Client: The target is an RRM domain-containing protein from the melanogaster subgroup.

Target sequence: MPVNNISGIKLSSGPTHLRSRILVRNLPTCTRHELARLCIPFGEILGSLVLGNHGFIQFARESDAKTAIQILDQSIFKSKLILVSSASFRSLRENNITFGPAGGA

Starting minibinder sequence: SEPKSDPQYLLNLSEKDMRRILKSLSKSDLIWIASFFSTVLYYLNGGEAEGEEEEEKEEEEAIKNWKKMSDEELVNLLIRIRRMILEAANQ

A model of the two together, with the target as the first chain:
């Protein structure tokens, strides 16, 4: 399985599928490199982000993301049970952040 | 060195450097960063996934709105979202 440049993994500037992103919760302390290594066996990775106990992986293909969710959800990673689900797009309207002309002052 | 649109890289920059880099990106790149950052912030704040149809419709509407914004407005929005992400991640 080829390893794309983890520190250079980019959000695609071309088309990516919404359903090609996954969220990892209850993530133990790890680097974005370690998280990407966990996910590389499922397919090509375009992006990897670790923030506290949350991880995000952008796959190139939706099918790879679905497989990763099925295999990794509720598995043990670094002695913690991780929860893996879709990280499809969400806007911030429910948090009162607007993206239009009525945005902040 | 680091790709300019890499979200981990952008979150690790100073705000001044992030603004400089964002101003050098295409509108298309800015929109994809906005999509990713918005999603990250939602889930950091304890949000839960919804059905795929609803999420796709929401993204289409957001992208439409972001396309109408000037590049400067979109850069300012991304800086605000980044601040919120960093604040949420420190909790």
């Amino acid at each position: 399985m080829p390893v794309n440049n983890i520190s250079g993994i980019k959000l695609s500037s071309g088309p990516t599928h919404l359903r090609s992103r996954i969220l990892v919760r209850n993530l133990p302390t790890c680097t974005r490199h370690e998280l990407a290594r966990l996910c590389i066996p499922f397919g090509e990775i375009l992006g990897s982000l670790v923030l506290g106990n949350h991880g995000f992986i952008q796959f190139a293909r939706e099918s790879d993301a679905k497989t990763a969710i099925q295999i990794l959800d509720q598995s043990i990673f670094k002695s913690k049970l991780i929860l893996v689900s879709s990280a499809s797009f969400r806007s911030l309207r429910e948090n009162n952040i607007t993206f239009g002309p009525a945005g902040g002052a | 060195s680091e790709p300019k649109s890499d979200p981990q890289y952008l979150l690790n920059l100073s705000e001044k450097d992030m603004r400089r880099i964002l101003k050098s990106l295409s509108k298309s790149d800015l929109i994809w960063i906005a999509s990713f950052f918005s999603t990250v912030l939602y889930y950091l704040n304890g949000g839960e996934a919804e059905g795929e149809e609803e999420e796709e419709k929401e993204e289409e509407e957001a992208i439409k709105n972001w396309k109408k914004m000037s590049d400067e407005e979109l850069v300012n929005l991304l800086i605000r979202i980044r601040r919120m992400i960093l604040e949420a991640a420190n909790q």

Consultant: The structures and all effects on binding are computed rather than measured, reflecting how a prediction model judges the interface.

Client: How does the first design do, with the binder swaps W32Y and Y43H?

Consultant: It ranks better and becomes the parent sequence, the one later swaps build on. Both positions lie in binder helix 3. W32 only grazes the target, whereas Y32 rests against target I9. H43 keeps the old tyrosine's contacts with L23 and F56 on the target's sheet, and trades A87 and R90 for a hydrogen bond to the S88 backbone. A smaller polar ring may suit this spot, but the binder also shifts, and neither swap can be credited alone.

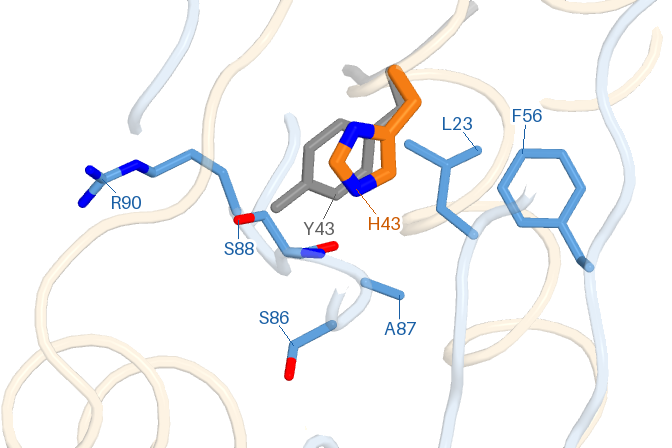
Y43H near target L23, F56 and S88, with the old side chain gray, the new one orange and target residues blue. Here and below, any dashes link polar atoms that lie close in one sampled model; the text follows the consensus of the predictions, so the two can differ.

Client: What about E2D with I85L?

Consultant: That pair ranks worse, so the parent sequence stays. E2, in the binder's opening loop, forms a salt bridge with target R32, while the shorter aspartate finds no lasting partner. Position 85 in helix 5 only brushes target L51 either way. The binder moves, and the lost bridge is the likelier cause of the drop.

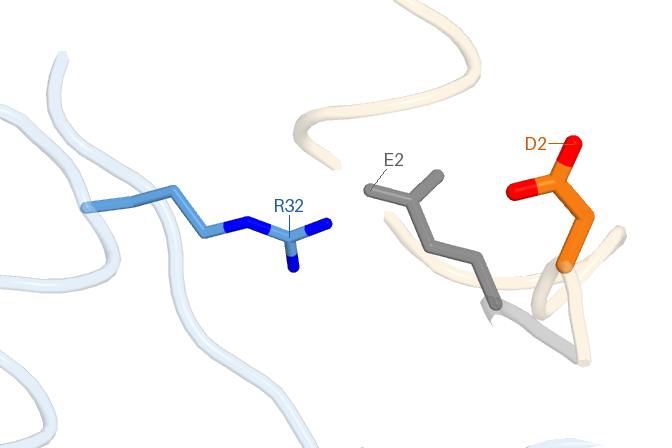
Binder swap E2D and target R32.

Client: And L44R together with A62Y?

Consultant: They are predicted to be harmful. In helix 3, L44 lies against target H54, whereas arginine goes to L51 and bonds to its backbone. In helix 4, Y62 keeps alanine's contact with target F89 and adds L92, F99 and the R93 backbone. These added contacts don't explain the decline, and either swap could be responsible.

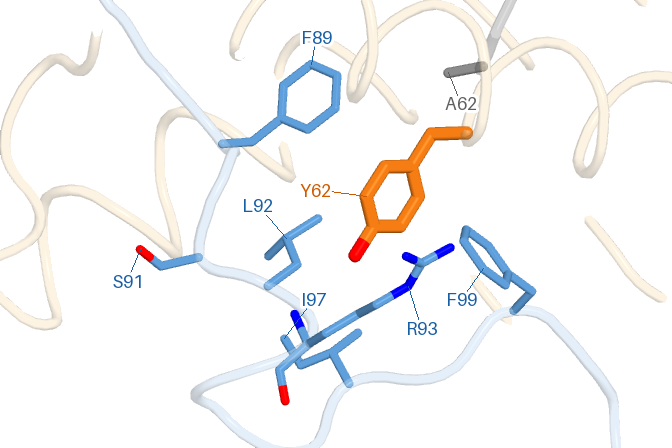
A62Y among target F89, L92, R93 and F99.

Client: What does S38G do?

Consultant: It is predicted to be harmless, ranking about level, and is not carried forward. The helix 3 serine leans on target F89; glycine instead makes a backbone hydrogen bond to target S91. One contact may offset the other.

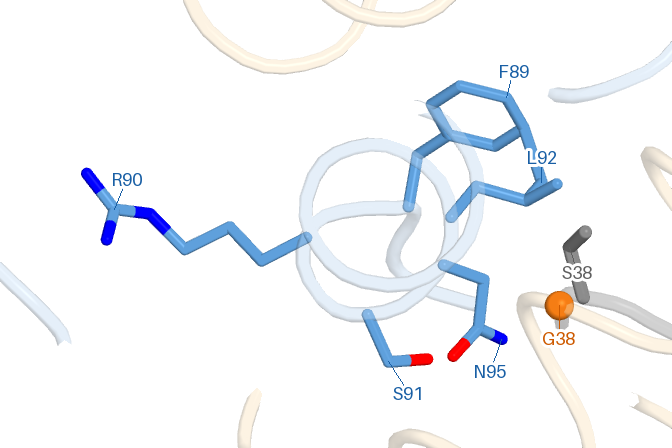
S38G beside target F89 and S91.

Client: How does T39P fare, one position along?

Consultant: It ranks worse. Binder T39 hydrogen-bonds to target R21 and sits against R21, F56 and A87, while proline touches only F89. Proline has no hydroxyl for that bond and tends to distort helices, and either could matter here.

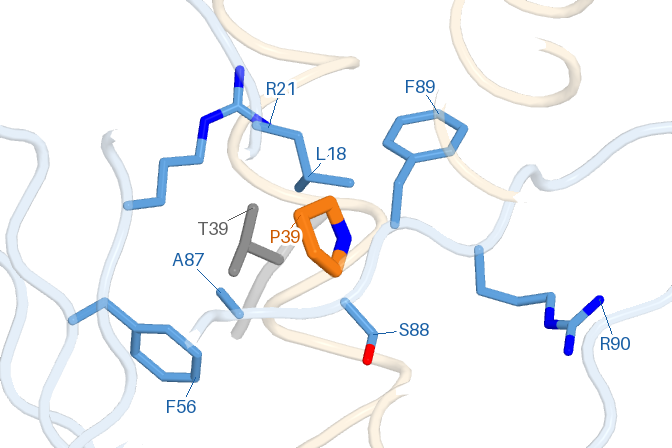
T39P with target R21, F56, A87 and F89.

Client: What happens with A49S and W66Y?

Consultant: The design ranks below the parent sequence. S49, in a binder loop, gains a hydrogen bond to the backbone of target S86, which alanine hardly reaches. In helix 4, W66 rests on target F89, but tyrosine meets L92 instead, and binder S38 loses F89 too. Uncovering that aromatic ring may cost more than the new bond returns.

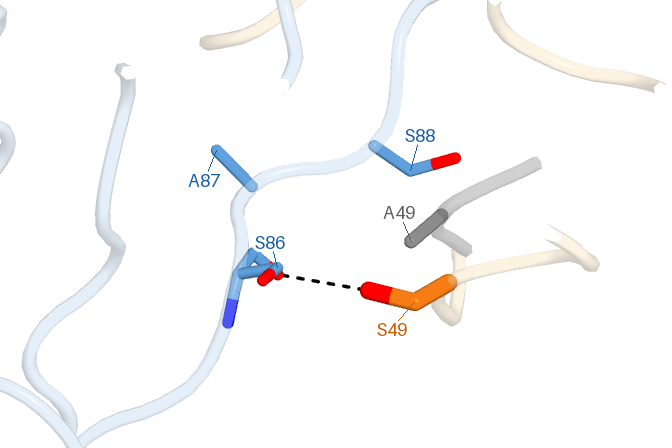
A49S alongside target S86, A87 and S88.

Client: And E59D alone?

Consultant: The prediction is that it harms binding. From helix 4, E59 lies against target H17, L18 and F89 and hydrogen-bonds to the L18 backbone. Aspartate loses that bond and H17, and the binder repositions. Since the charge is unchanged, reach seems to be what counts.

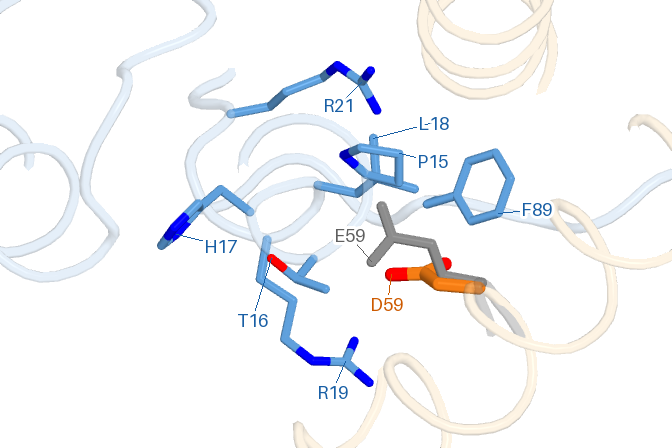
E59D near target H17, L18 and F89.

Client: Suppose the swaps are Y32L and E59Y?

Consultant: Together they rank worse. Binder L32 keeps target I9 and adds target L11. Binder Y59 retains glutamate's neighbours but not the bond to the target's L18 backbone, hinting that bulk cannot replace it. The bridge from binder E2 to target R32 also goes, as does some packing by binder T39, so the cause is uncertain.

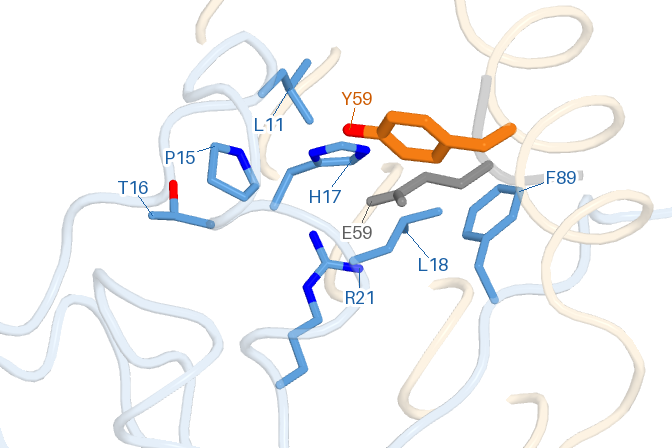
E59Y with target H17, L18 and F89.

Client: How about E50Q combined with E59D?

Consultant: This also ranks worse. In the binder loop, E50's salt bridge with target R90 becomes a hydrogen bond from neutral glutamine. Binder D59 touches target P15 and F89, giving up H17 and L18. E59D is already unfavorable alone, so E50Q's share is unclear.

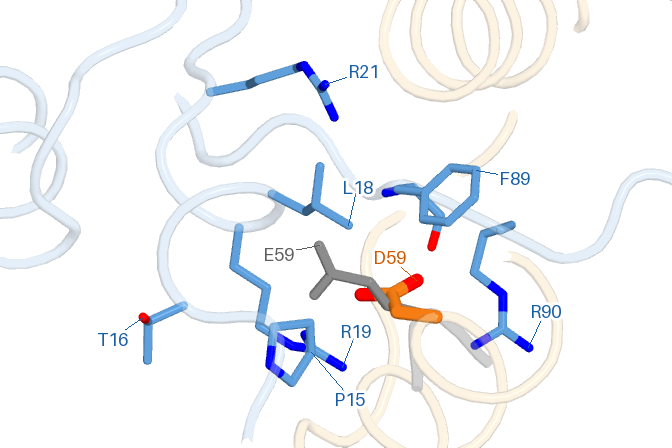
E59D amid target P15, L18 and F89.

Client: What is the call on Q8Y?

Consultant: It ranks far worse. Q8, in helix 1, nestles against target R32 and L49 and hydrogen-bonds to the V50 backbone. Tyrosine keeps only L49, the binder shifts, and binder E59 loses its bond to target L18. The glutamine amide probably pins this helix to the target's strand in a way a bulky ring cannot.

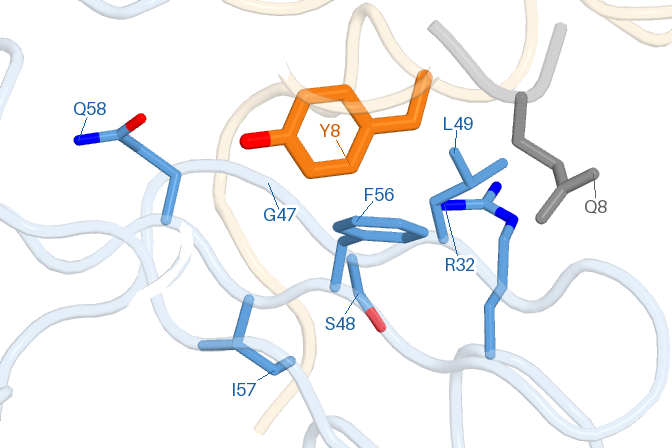
Q8Y next to target R32 and L49.

Client: And E2D by itself?

Consultant: It is predicted to be harmful. Again the aspartate fails to keep the salt bridge with target R32. This supports the idea that glutamate's length matters, and shows that a drop can occur without I85L.

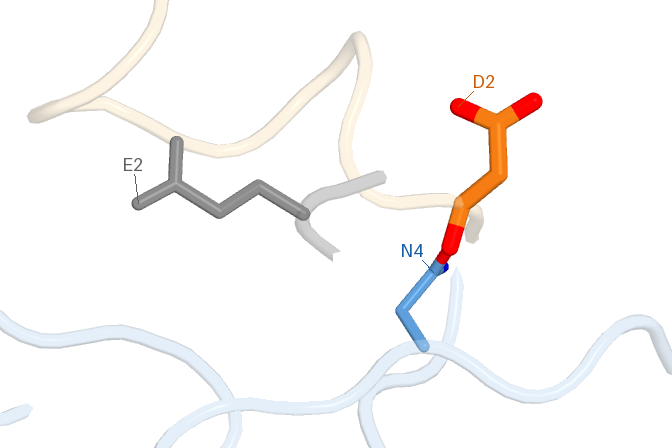
E2D near target N4, with the old binder laid onto the new pose.

Client: Where do V40M and E52D land?

Consultant: They rank far below the parent sequence. Methionine in helix 3 meets the same target residues as valine, L49 and F56. In helix 4, E52 forms a salt bridge with target R19, despite the like-charged target E62 nearby, while D52 scarcely reaches R19. The binder settles differently, which could reflect the lost bridge, extra bulk against the sheet, or both.

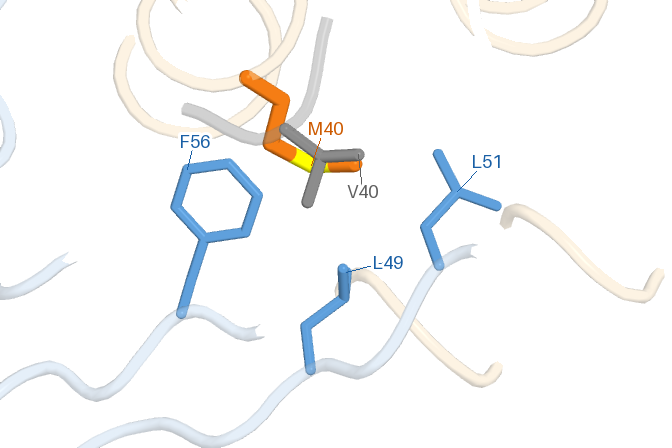
V40M facing target L49, L51 and F56.

Client: What does Y42I bring?

Consultant: A worse ranking. Y42, in helix 3, lies along S88 and R90 in a target loop. Isoleucine keeps R90 and picks up F89 and L92, but leaves S88. A broad aromatic ring may fit that loop better than a branched aliphatic group.

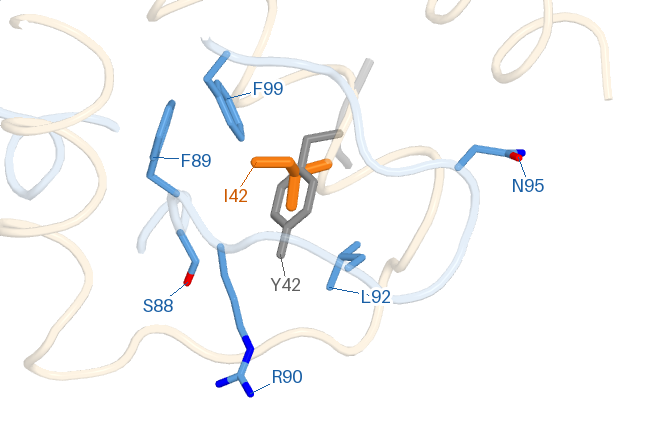
Y42I by target S88, F89, R90 and L92.

Client: What about E55D with N65R?

Consultant: The pair is predicted to be helpful, and both helix 4 swaps join the parent sequence. D55 keeps glutamate's hydrogen bond to target S88 and adds a salt bridge with R90. Where N65 only skims target R93, arginine lies against it, despite their like charges, and hydrogen-bonds to target S91. Either new link to this loop could account for the gain.

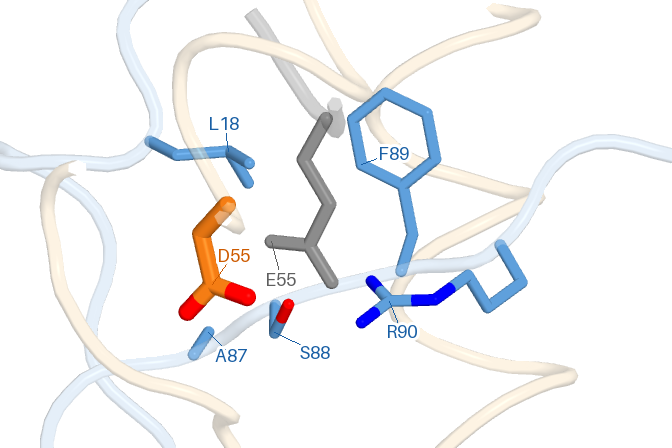
E55D with target S88 and R90.

Client: How does Y42I do on this parent sequence?

Consultant: It ranks worse here too. The tyrosine now spans target S88, F89 and R90, and isoleucine again gives up S88. Binder E52 also loses a salt bridge with target K66, and binder R65 its bond to target S91, so the effect seems to spread.

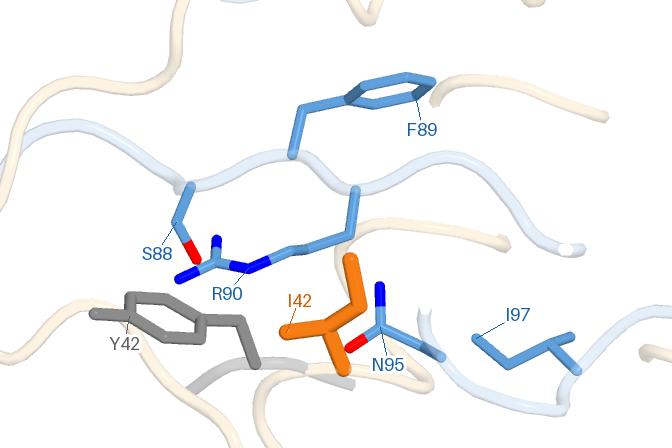
Y42I near target S88, F89 and R90.

Client: And Y42N?

Consultant: That one ranks far worse. Asparagine hydrogen-bonds to target S88 and still meets R90, but loses F89. The binder moves, and its T39 loses the bonds to target R21 and S88. Touching S88 is apparently not enough; the large ring may help seat helix 3 against the loop.

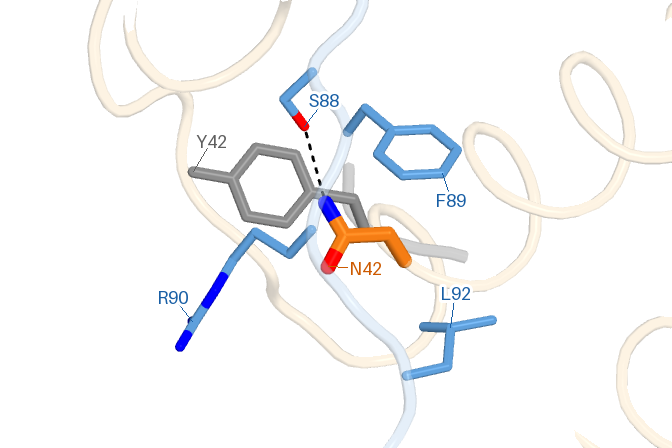
Y42N beside target S88, F89 and R90.

Client: What comes of T39S?

Consultant: It ranks better and is carried into the parent sequence. Serine keeps threonine's hydrogen bonds to target R21 and the S88 backbone, while shedding its packing against R21 and F56. Contacts alone don't explain the gain. Taken with the proline result, it suggests that the hydroxyl is useful and the methyl group dispensable.

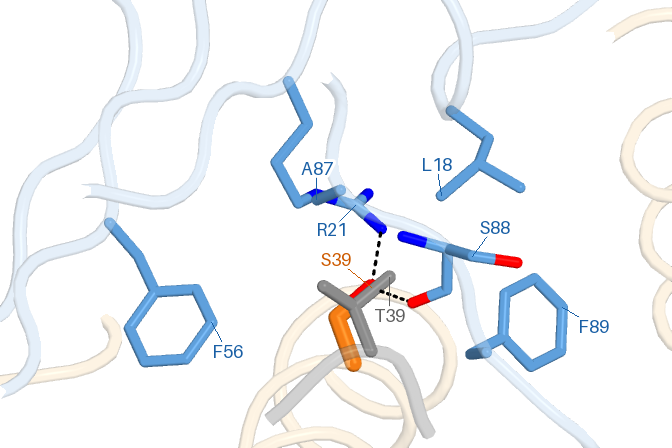
T39S among target R21, F56 and S88.

Client: How do S39T and E59H fare together?

Consultant: They are predicted to be very harmful. Binder T39 regains its earlier packing, undoing a favorable swap. Binder H59 keeps target L18 and F89 but loses T16, H17 and the L18 backbone bond. The size of the fall suggests that histidine adds to the damage, in line with the other replacements at 59.

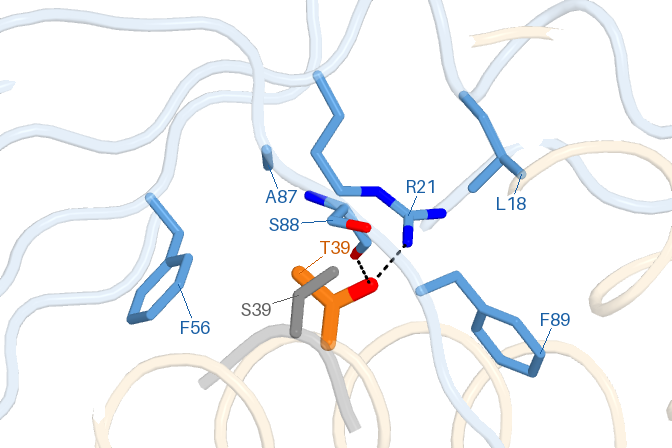
S39T near target R21, F56 and S88.

Client: And S38T?

Consultant: It ranks worse. Both side chains rest on target F89, so the local contact offers no explanation. Elsewhere, binder Y42 loses target F89 and binder E2 loses its bridge to target R32. The added methyl group may disturb neighbouring packing, which would fit glycine being tolerated.

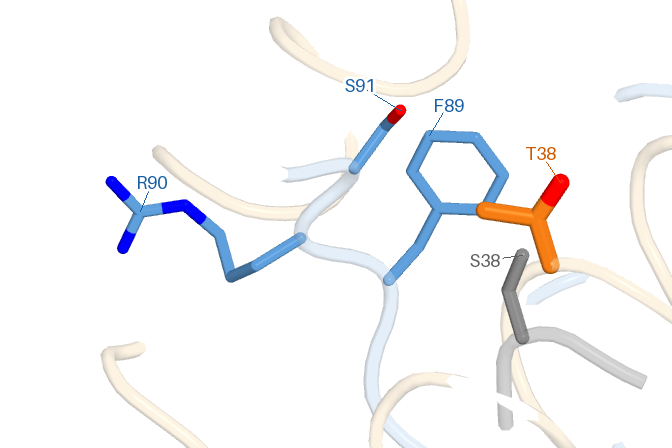
S38T alongside target F89, R90 and S91.

Client: Which design is best overall?

Consultant: The one carrying W32Y, T39S, Y43H, E55D and N65R. It ranks far better than the start, and its interface is predicted with confidence.

Its sequence: SEPKSDPQYLLNLSEKDMRRILKSLSKSDLIYIASFFSSVLYHLNGGEAEGEEEDEKEEEEAIKRWKKMSDEELVNLLIRIRRMILEAANQ

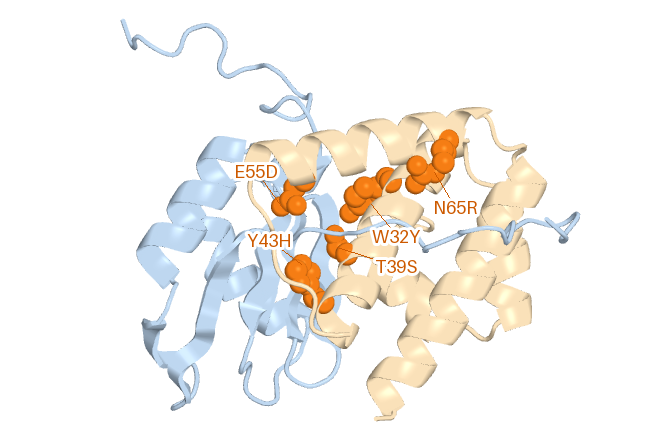
The final complex, with the target pale blue, the binder pale orange and side chains that differ from the start as orange spheres.

Client: So what does this target want from a binder?

Consultant: The predictions favor hydrophobic cover for its sheet, bordered by well-placed hydrogen bonds. Binder F36 and V40 cover target L49 and F56, while binder H43 meets target L23 and F56 and bonds to the S88 backbone. A small hydroxyl side chain at binder 39 links target R21 and S88, and glutamine at binder 8 holds the target's V50 backbone.

Along the target loop from S88 to S91, they favor an aromatic ring at binder 42, with binder S38, A62 and W66 around target F89. Binder D55 and R65 add polar links, though their benefit is seen only as a pair, as is that of Y32 and H43. Glutamate is preferred at binder 2 for target R32, at 59 for the target's L18 backbone, and possibly at 52 for target R19 and K66.

The predictions argue against shortening those glutamates, and against tyrosine at binder 8, threonine at 38, proline at 39, or isoleucine or asparagine at 42. They do not reliably reward extra contacts; side-chain length and shape that preserve these particular bonds appear to matter more.